Reading a nanobody interface, edit by edit

The target, a peptidase S9A N-terminal domain-containing protein from an unclassified member of the Acidobacteriota, has this sequence, possibly a single domain: MIFECPNDCSERKLWIEDNPSHKRRLVKEYERSLSISWAPDSRLFFVNDASGSTETLCYIYDAATLKETDLALLIAAGDPESTEFLNVGHSYLNAKRWINSHELFVVLSGHTDEPPLRGFTLRYRVNLNGHVQKLSQHSEEEAQ

The starting binder is a nanobody: EVQLVESGGGLVQAGGSLRLSCVASGITDKNNLLAWYRQPPGNERDWVATILEDITNYADSVKGRFTVSRDNAKNTLYLQMNSLEPEDTATYYCWDYRNRIWGQGTLVTVSS

The predicted pose of the binder on its target:
């Protein structure tokens, strides 16, 4: 079971509780908000961390070991062109859903750093073995 | 500050082999993405290979001929190039994703 520290906590912390021992392990601390989803087989879960107003980061956790995989690094390893979009000052990486227990649908969105600001949206099917398939890429100029 | 230095380039005949090295002069995170790129004369840099932990990926033009690897104890990235062809002629660069830095490059010339 994954849970945040509700009501009585002064700090934002994400925990996992093991059954049947009820032993708790700290997954991460966060500043703003998280979105979380379990893989269908309950072995992995992803965390989208809206860590600042200018970025969202995504991590994949193994529930047994708490090994963390940085989704940005995985995408850059499989689609090197993604690097120019991952490195702008307004970059939002979100896992949207599990396709199956080892693949994710992922959206990378944001905009360029300098005027004229150009928005981007890239959509991926990501296999956690390292295979990355770009499904679409869309760009538009934002109004000044 | 991390600096990257490539070596191992040179002149080789088609069908030959070379091994390139890229030595990092600072602390590198083992969970960092490292890559090889190449720039053919008069052209833009093209991606060659990436390594992230045990995950490797290759450009289609080099699959089966090139192998990327790393030795974390030596802070060194390698590119083993086999069955070289004249179109592999380029300056080869290593790239560090986390630090956003390039090496100086090492020239590989493949003669027919």
């Amino acid at each position: 079971m994954i849970f945040e520290c509700p009501n009585d906590c002064s700090e934002r912390k994400l925990w996992i509780e093991d059954n049947p021992s009820h032993k708790r392990r700290l997954v991460k601390e966060y500043e703003r908000s998280l979105s979380i989803s379990w893989a269908p087989d309950s072995r992995l879960f992803f965390v989208n961390d809206a860590s600042g107003s200018t970025e969202t980061l995504c991590y994949i956790y193994d529930a047994a070991t708490l090994k963390e995989t940085d989704l940005a690094l995985l995408i850059a390893a499989g689609d090197p062109e993604s690097t120019e979009f991952l490195n702008v000052g307004h970059s939002y990486l979100n896992a949207k859903r599990w396709i199956n227990s080892h693949e994710l649908f992922v959206v990378l969105s944001g905009h360029t750093d300098e005027p004229p600001l150009r928005g981007f949206t890239l959509r991926y099917r990501v296999n956690l073995n390292g295979h990355v398939q770009k499904l679409s890429q869309h760009s538009e100029e934002e109004a000044q | 500050e991390v600096q990257l230095v490539e070596s191992g380039g040179g002149l080789v005949q088609a069908g030959g082999s070379l091994r390139l090295s890229c030595v990092a002069s600072g602390i590198t995170d083992k969970n960092n993405l490292l890559a090889w790129y190449r720039q053919p004369p008069g052209n833009e840099r093209d991606w060659v290979a990436t390594i992230l932990e045990d995950i490797t990926n290759y450009a289609d033009s080099v699959k089966g001929r090139f192998t990327v690897s790393r030795d974390n104890a030596k802070n060194t990235l390698y590119l083993q190039m086999n069955s070289l062809e004249p179109e592999d002629t380029a300056t080869y660069y290593c790239w560090d994703y986390r630090n956003r830095i390039w090496g100086q490059g090492t020239l590989v010339t493949v003669s027919s």

Numbering runs sequentially along each chain and follows no antibody scheme. All structures and binding effects here are computed, and however reasonable they look, none has been measured.

The target site runs from a strand, K67 to D70, through a mostly helical stretch, A72 to N87, with N129 and G130 alongside. Binder L33 in CDR1, L52 in CDR2 and Y97 in CDR3 together cover a hydrophobic patch of target L73, L74, A76 and A77. Each mutant is built on, and compared with, the best design so far, called the incumbent.

The first mutant carries L52G, and predicted affinity is much lower. Binder L52 rests against target L73, L74 and A77, whereas the glycine version cannot be placed reliably on the target. Removing the side chain probably uncovers that patch and may also loosen CDR2.

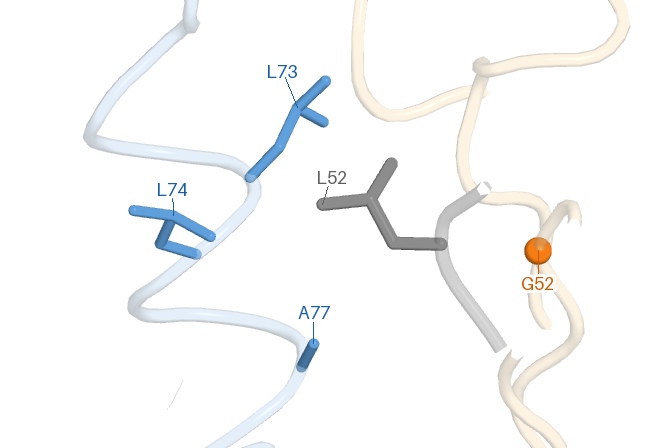
Binder edit L52G, with the old side chain in gray, the new residue in orange and target L73, L74 and A77 in blue. Only one of the repeated predictions is pictured each time, with dashes for its possible hydrogen bonds; only those that persist from model to model count as bonds in the text.

Together, L33N and Y97H are predicted to impair binding severely. Both original side chains lie against target L73 and A76, and the mutant has no dependable bound arrangement. More polar residues plausibly suit this surface poorly, though neither edit can be blamed individually.

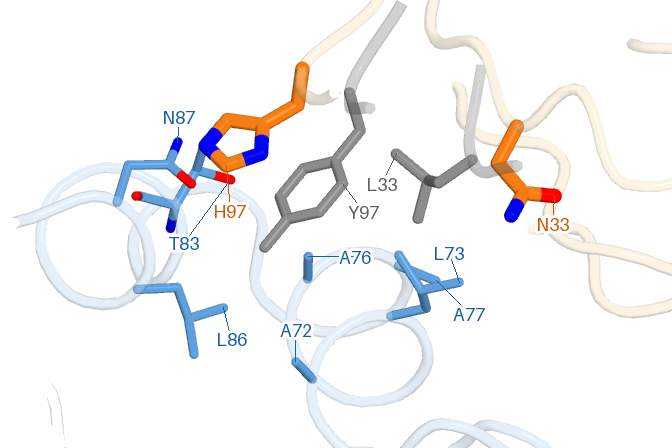
Y97H and L33N, overlaid on the incumbent's pose near target L73, A76, A77 and T83.

With N31T, L52M and R100H, predicted affinity is far lower. In the incumbent, N31 grazes target L73, L52 covers the hydrophobic patch and R100 hydrogen-bonds to target N87. The mutant's placement is too uncertain to show which change matters.

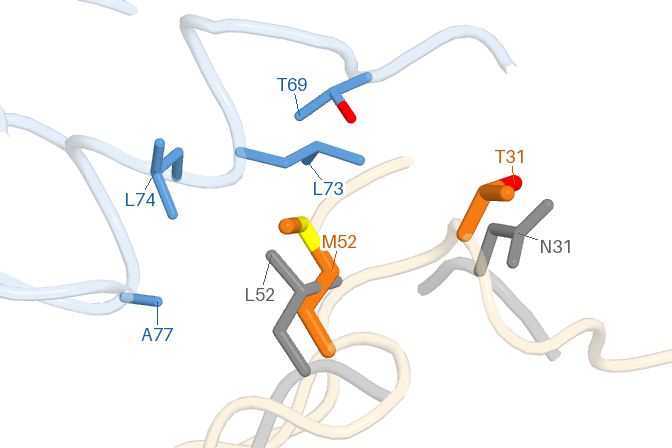
L52M and N31T beside target T69, L73, L74 and A77.

The combination N31M, N57L and W95Y is predicted to impair binding greatly. Binder N57 hydrogen-bonds to the backbone of target A77, and binder W95 leans on target T83. A leucine side chain cannot supply that bond, but with simultaneous edits and no trustworthy complex, this is only one possible cause.

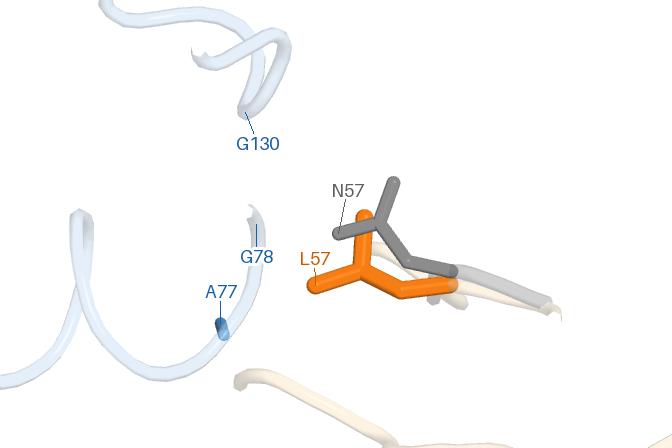
N57L on the incumbent's pose, with target A77, G78 and G130.

Next come L33I, L52K and R100T, for which predicted affinity is much lower. They replace both binder leucines on the hydrophobic patch and the arginine bonded to target N87, and no clear binding mode emerges. Burying lysine's charge among target leucines could be costly, although the other edits may contribute.

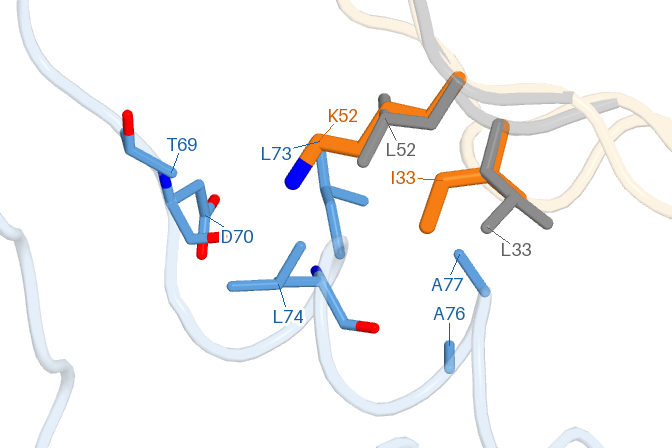
L52K and L33I on the incumbent's pose, near target D70, L73, L74 and A77.

N31D alone leaves predicted affinity essentially unchanged. Aspartate, like the similarly shaped asparagine, only brushes target L73, so a negative charge seems tolerable at this edge. The starting design remains the incumbent.

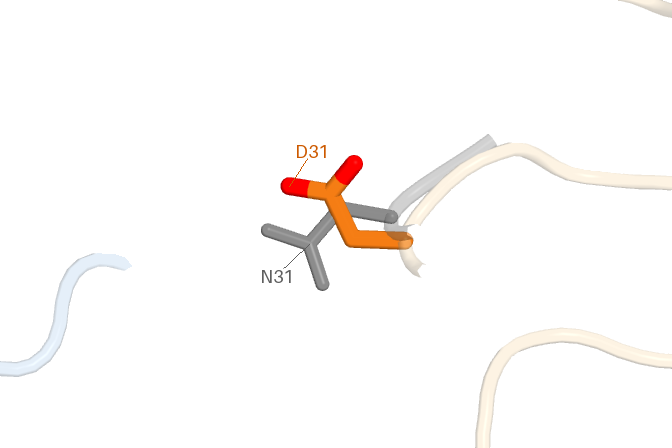
N31D, with no target residue near enough to draw.

When N31D is joined by T50P and E53Q, predicted affinity is higher. In CDR2, T50 touches target A77 and hydrogen-bonds to its backbone; P50 gives up the bond but sets its nonpolar ring against target A77 and P80. Binder E53 forms a salt bridge with target K67, which Q53 hardly reaches. Elsewhere, binder N57 gains a hydrogen bond to the backbone of target G78, while binder L33 and Y97 lose their packing against target L73 and T83, respectively.

Since N31D alone is neutral, the gain probably involves T50P, E53Q or both, perhaps through a better seating of CDR2. All three edits pass into the new incumbent.

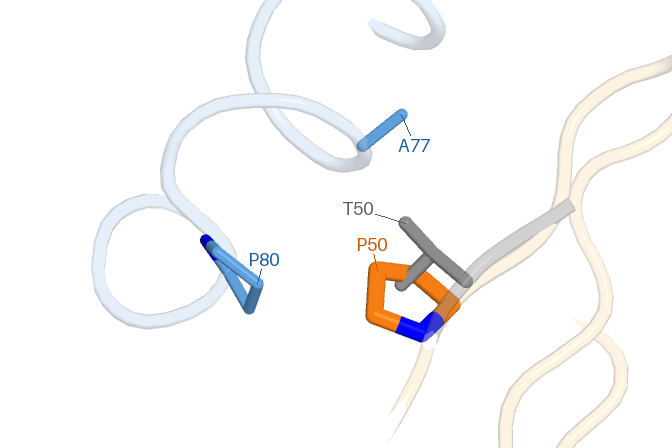
T50P beside target A77 and P80.

Q53P is predicted to impair binding sharply. Binder Q53 has only a glancing contact with target K67, so lost contacts do not explain why the mutant lacks a reliable fit. Proline restricts the backbone and removes its amide hydrogen, which may distort CDR2 here even though position 50 accepts it.

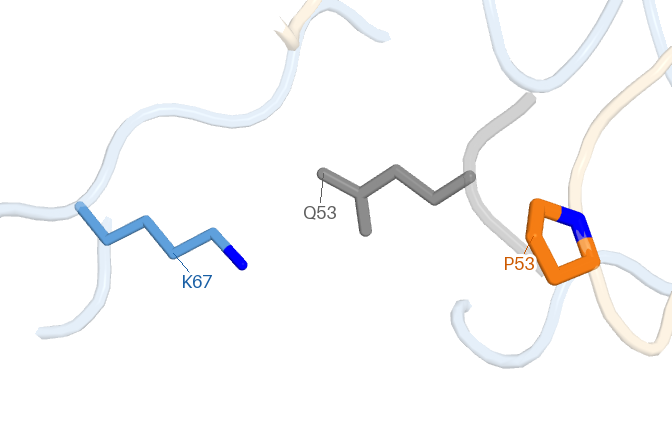
Q53P on the incumbent's pose, next to target K67.

The CDR3 pair R98Y and R100L is predicted to improve binding. Binder R98 merely skims target D70 and L73, whereas Y98 hydrogen-bonds to D70 and lies against L73. Meanwhile, L100 gives up arginine's hydrogen bond to target N87 and scarcely meets it. Tyrosine's ring and hydroxyl suit a boundary between nonpolar and charged surface, a plausible source of the gain, though neither edit is tested alone. Both join the incumbent.

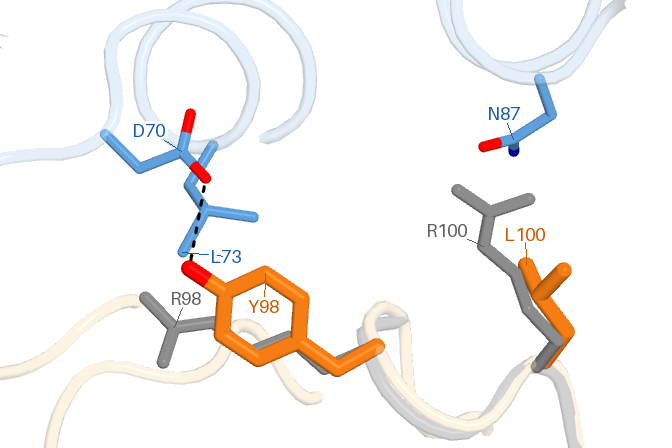
R98Y and R100L with target D70, L73 and N87.

For the mutant bearing L52T, Y98G and L100Y, predicted affinity is far lower. Binder L52, now against target L73 and L74, becomes smaller and more polar, and position 98 loses the side chain that reaches target D70 and L73. No convincing complex results, possibly because so much cover is stripped from L73; the role of Y100 is unknown.

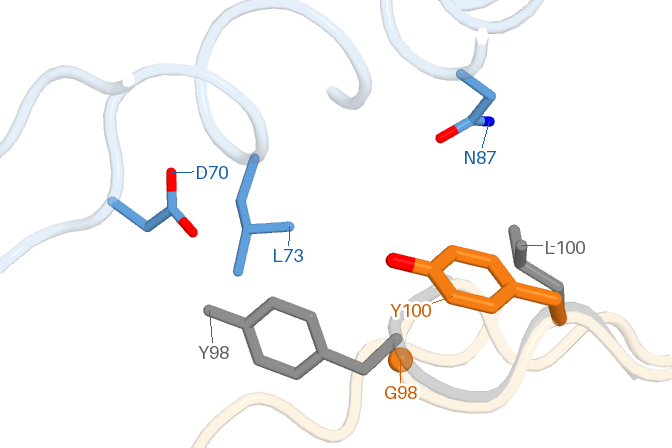
L100Y and Y98G on the incumbent's pose, with target D70, L73 and N87.

Pairing L33F with L52A is predicted to impair binding heavily. Binder L33 fits against target A76 and A77, where phenylalanine might crowd the helix, while alanine at binder position 52 may fall short of target L73 and L74. The mutant's placement is unresolved, so both ideas remain conjecture.

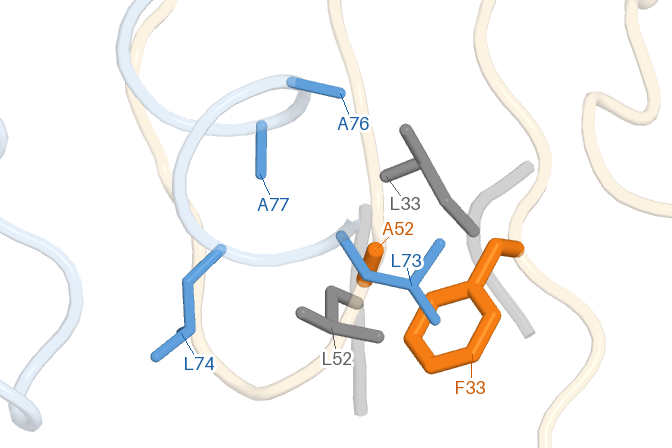
L33F and L52A on the incumbent's pose, facing target L73, L74, A76 and A77.

After the single edit D31I, predicted affinity is much lower. Binder D31 only grazes target L73, and the mutant has no well-defined bound position, so the contacts offer no explanation. Since asparagine and aspartate are both accepted, CDR1 may need a small polar residue here to hold its shape.

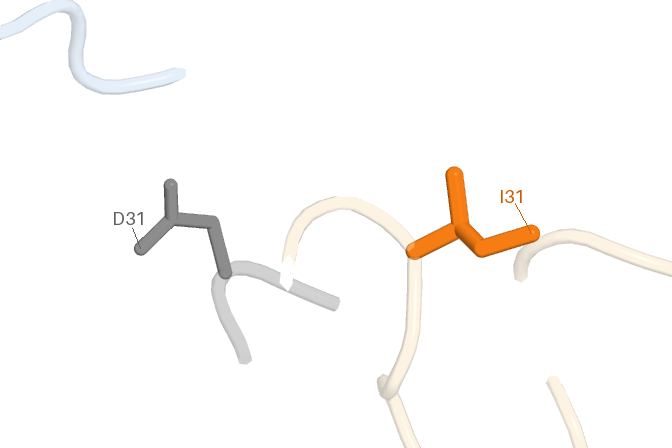
D31I on the incumbent's pose, with no target residue within drawing range.

A mutant combining L33F and Y98R has far lower predicted affinity. It cannot be positioned with confidence, but restoring arginine presumably forfeits tyrosine's hold on target D70 and L73. Arginine is tolerated there in earlier incumbents, which casts suspicion, without proof, on the bulk of F33 against target A76 and A77.

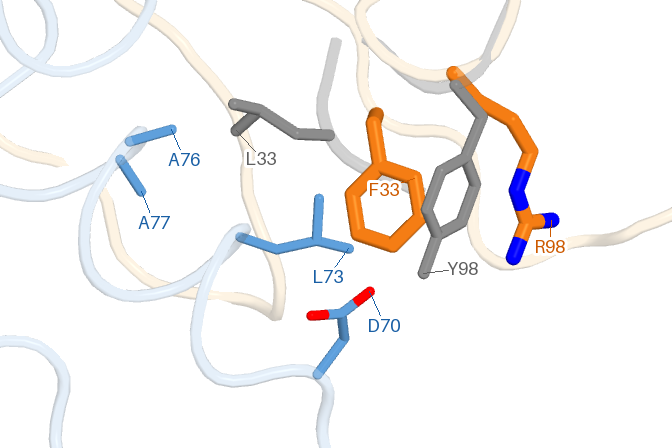
L33F and Y98R on the incumbent's pose, near target D70, L73, A76 and A77.

N32T makes no appreciable difference to predicted affinity. Either side chain at this CDR1 position has only marginal contact with target L73, so little appears to be gained or lost. The incumbent keeps N32.

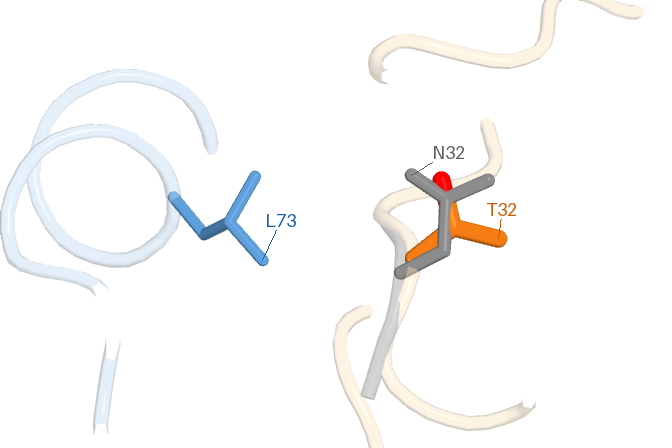
N32T near target L73.

L52Y is predicted to improve binding. Tyrosine keeps leucine's contacts with target L73 and L74 and adds a hydrogen bond to the backbone of target D70. Its neighbors adjust too: binder L33 regains target L73, and binder Q53 now hydrogen-bonds to target T69 and the backbone of target E68. The ring apparently preserves hydrophobic cover while helping CDR2 engage the adjoining strand. This mutant becomes the incumbent.

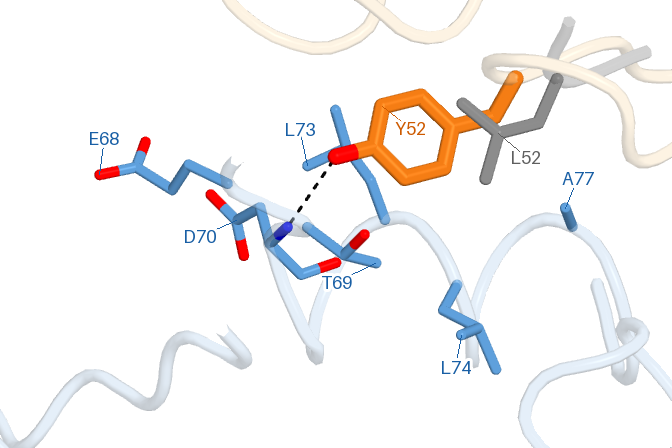
L52Y with target E68, T69, D70, L73, L74 and A77.

The best design overall carries N31D, T50P, L52Y, E53Q, R98Y and R100L. Its modelled interface is confident, and its predicted affinity is much higher than the starting nanobody's.

Its sequence is: EVQLVESGGGLVQAGGSLRLSCVASGITDKDNLLAWYRQPPGNERDWVAPIYQDITNYADSVKGRFTVSRDNAKNTLYLQMNSLEPEDTATYYCWDYYNLIWGQGTLVTVSS

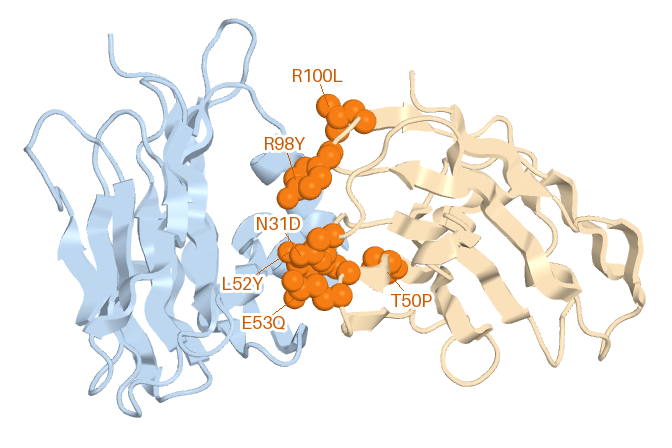
The whole final complex, with the target pale blue, the binder pale orange and side chains that differ from the start as orange spheres.

Against this target, the predictions favor nonpolar cover over target L73, L74, A76, A77 and P80, bordered by hydrogen bonds. Binder L33 and Y97 cover the middle, W47 and P50 meet target P80, I55 reaches target L74, and W95 meets target T83. Tyrosines at binder positions 52 and 98 combine that packing with bonds to target D70, the evidence being cleanest for 52. Amide side chains at binder positions 53 and 57 supply hydrogen bonds to the target backbone, while position 100 appears able to do without arginine.

The predictions disfavor glycine at binder position 52, proline at 53 and isoleucine at 31, where asparagine or aspartate is preferred. Less certainly, because the edits come in groups, they also argue against small or charged residues at 52, polar or bulkier replacements for L33, and giving up Y98.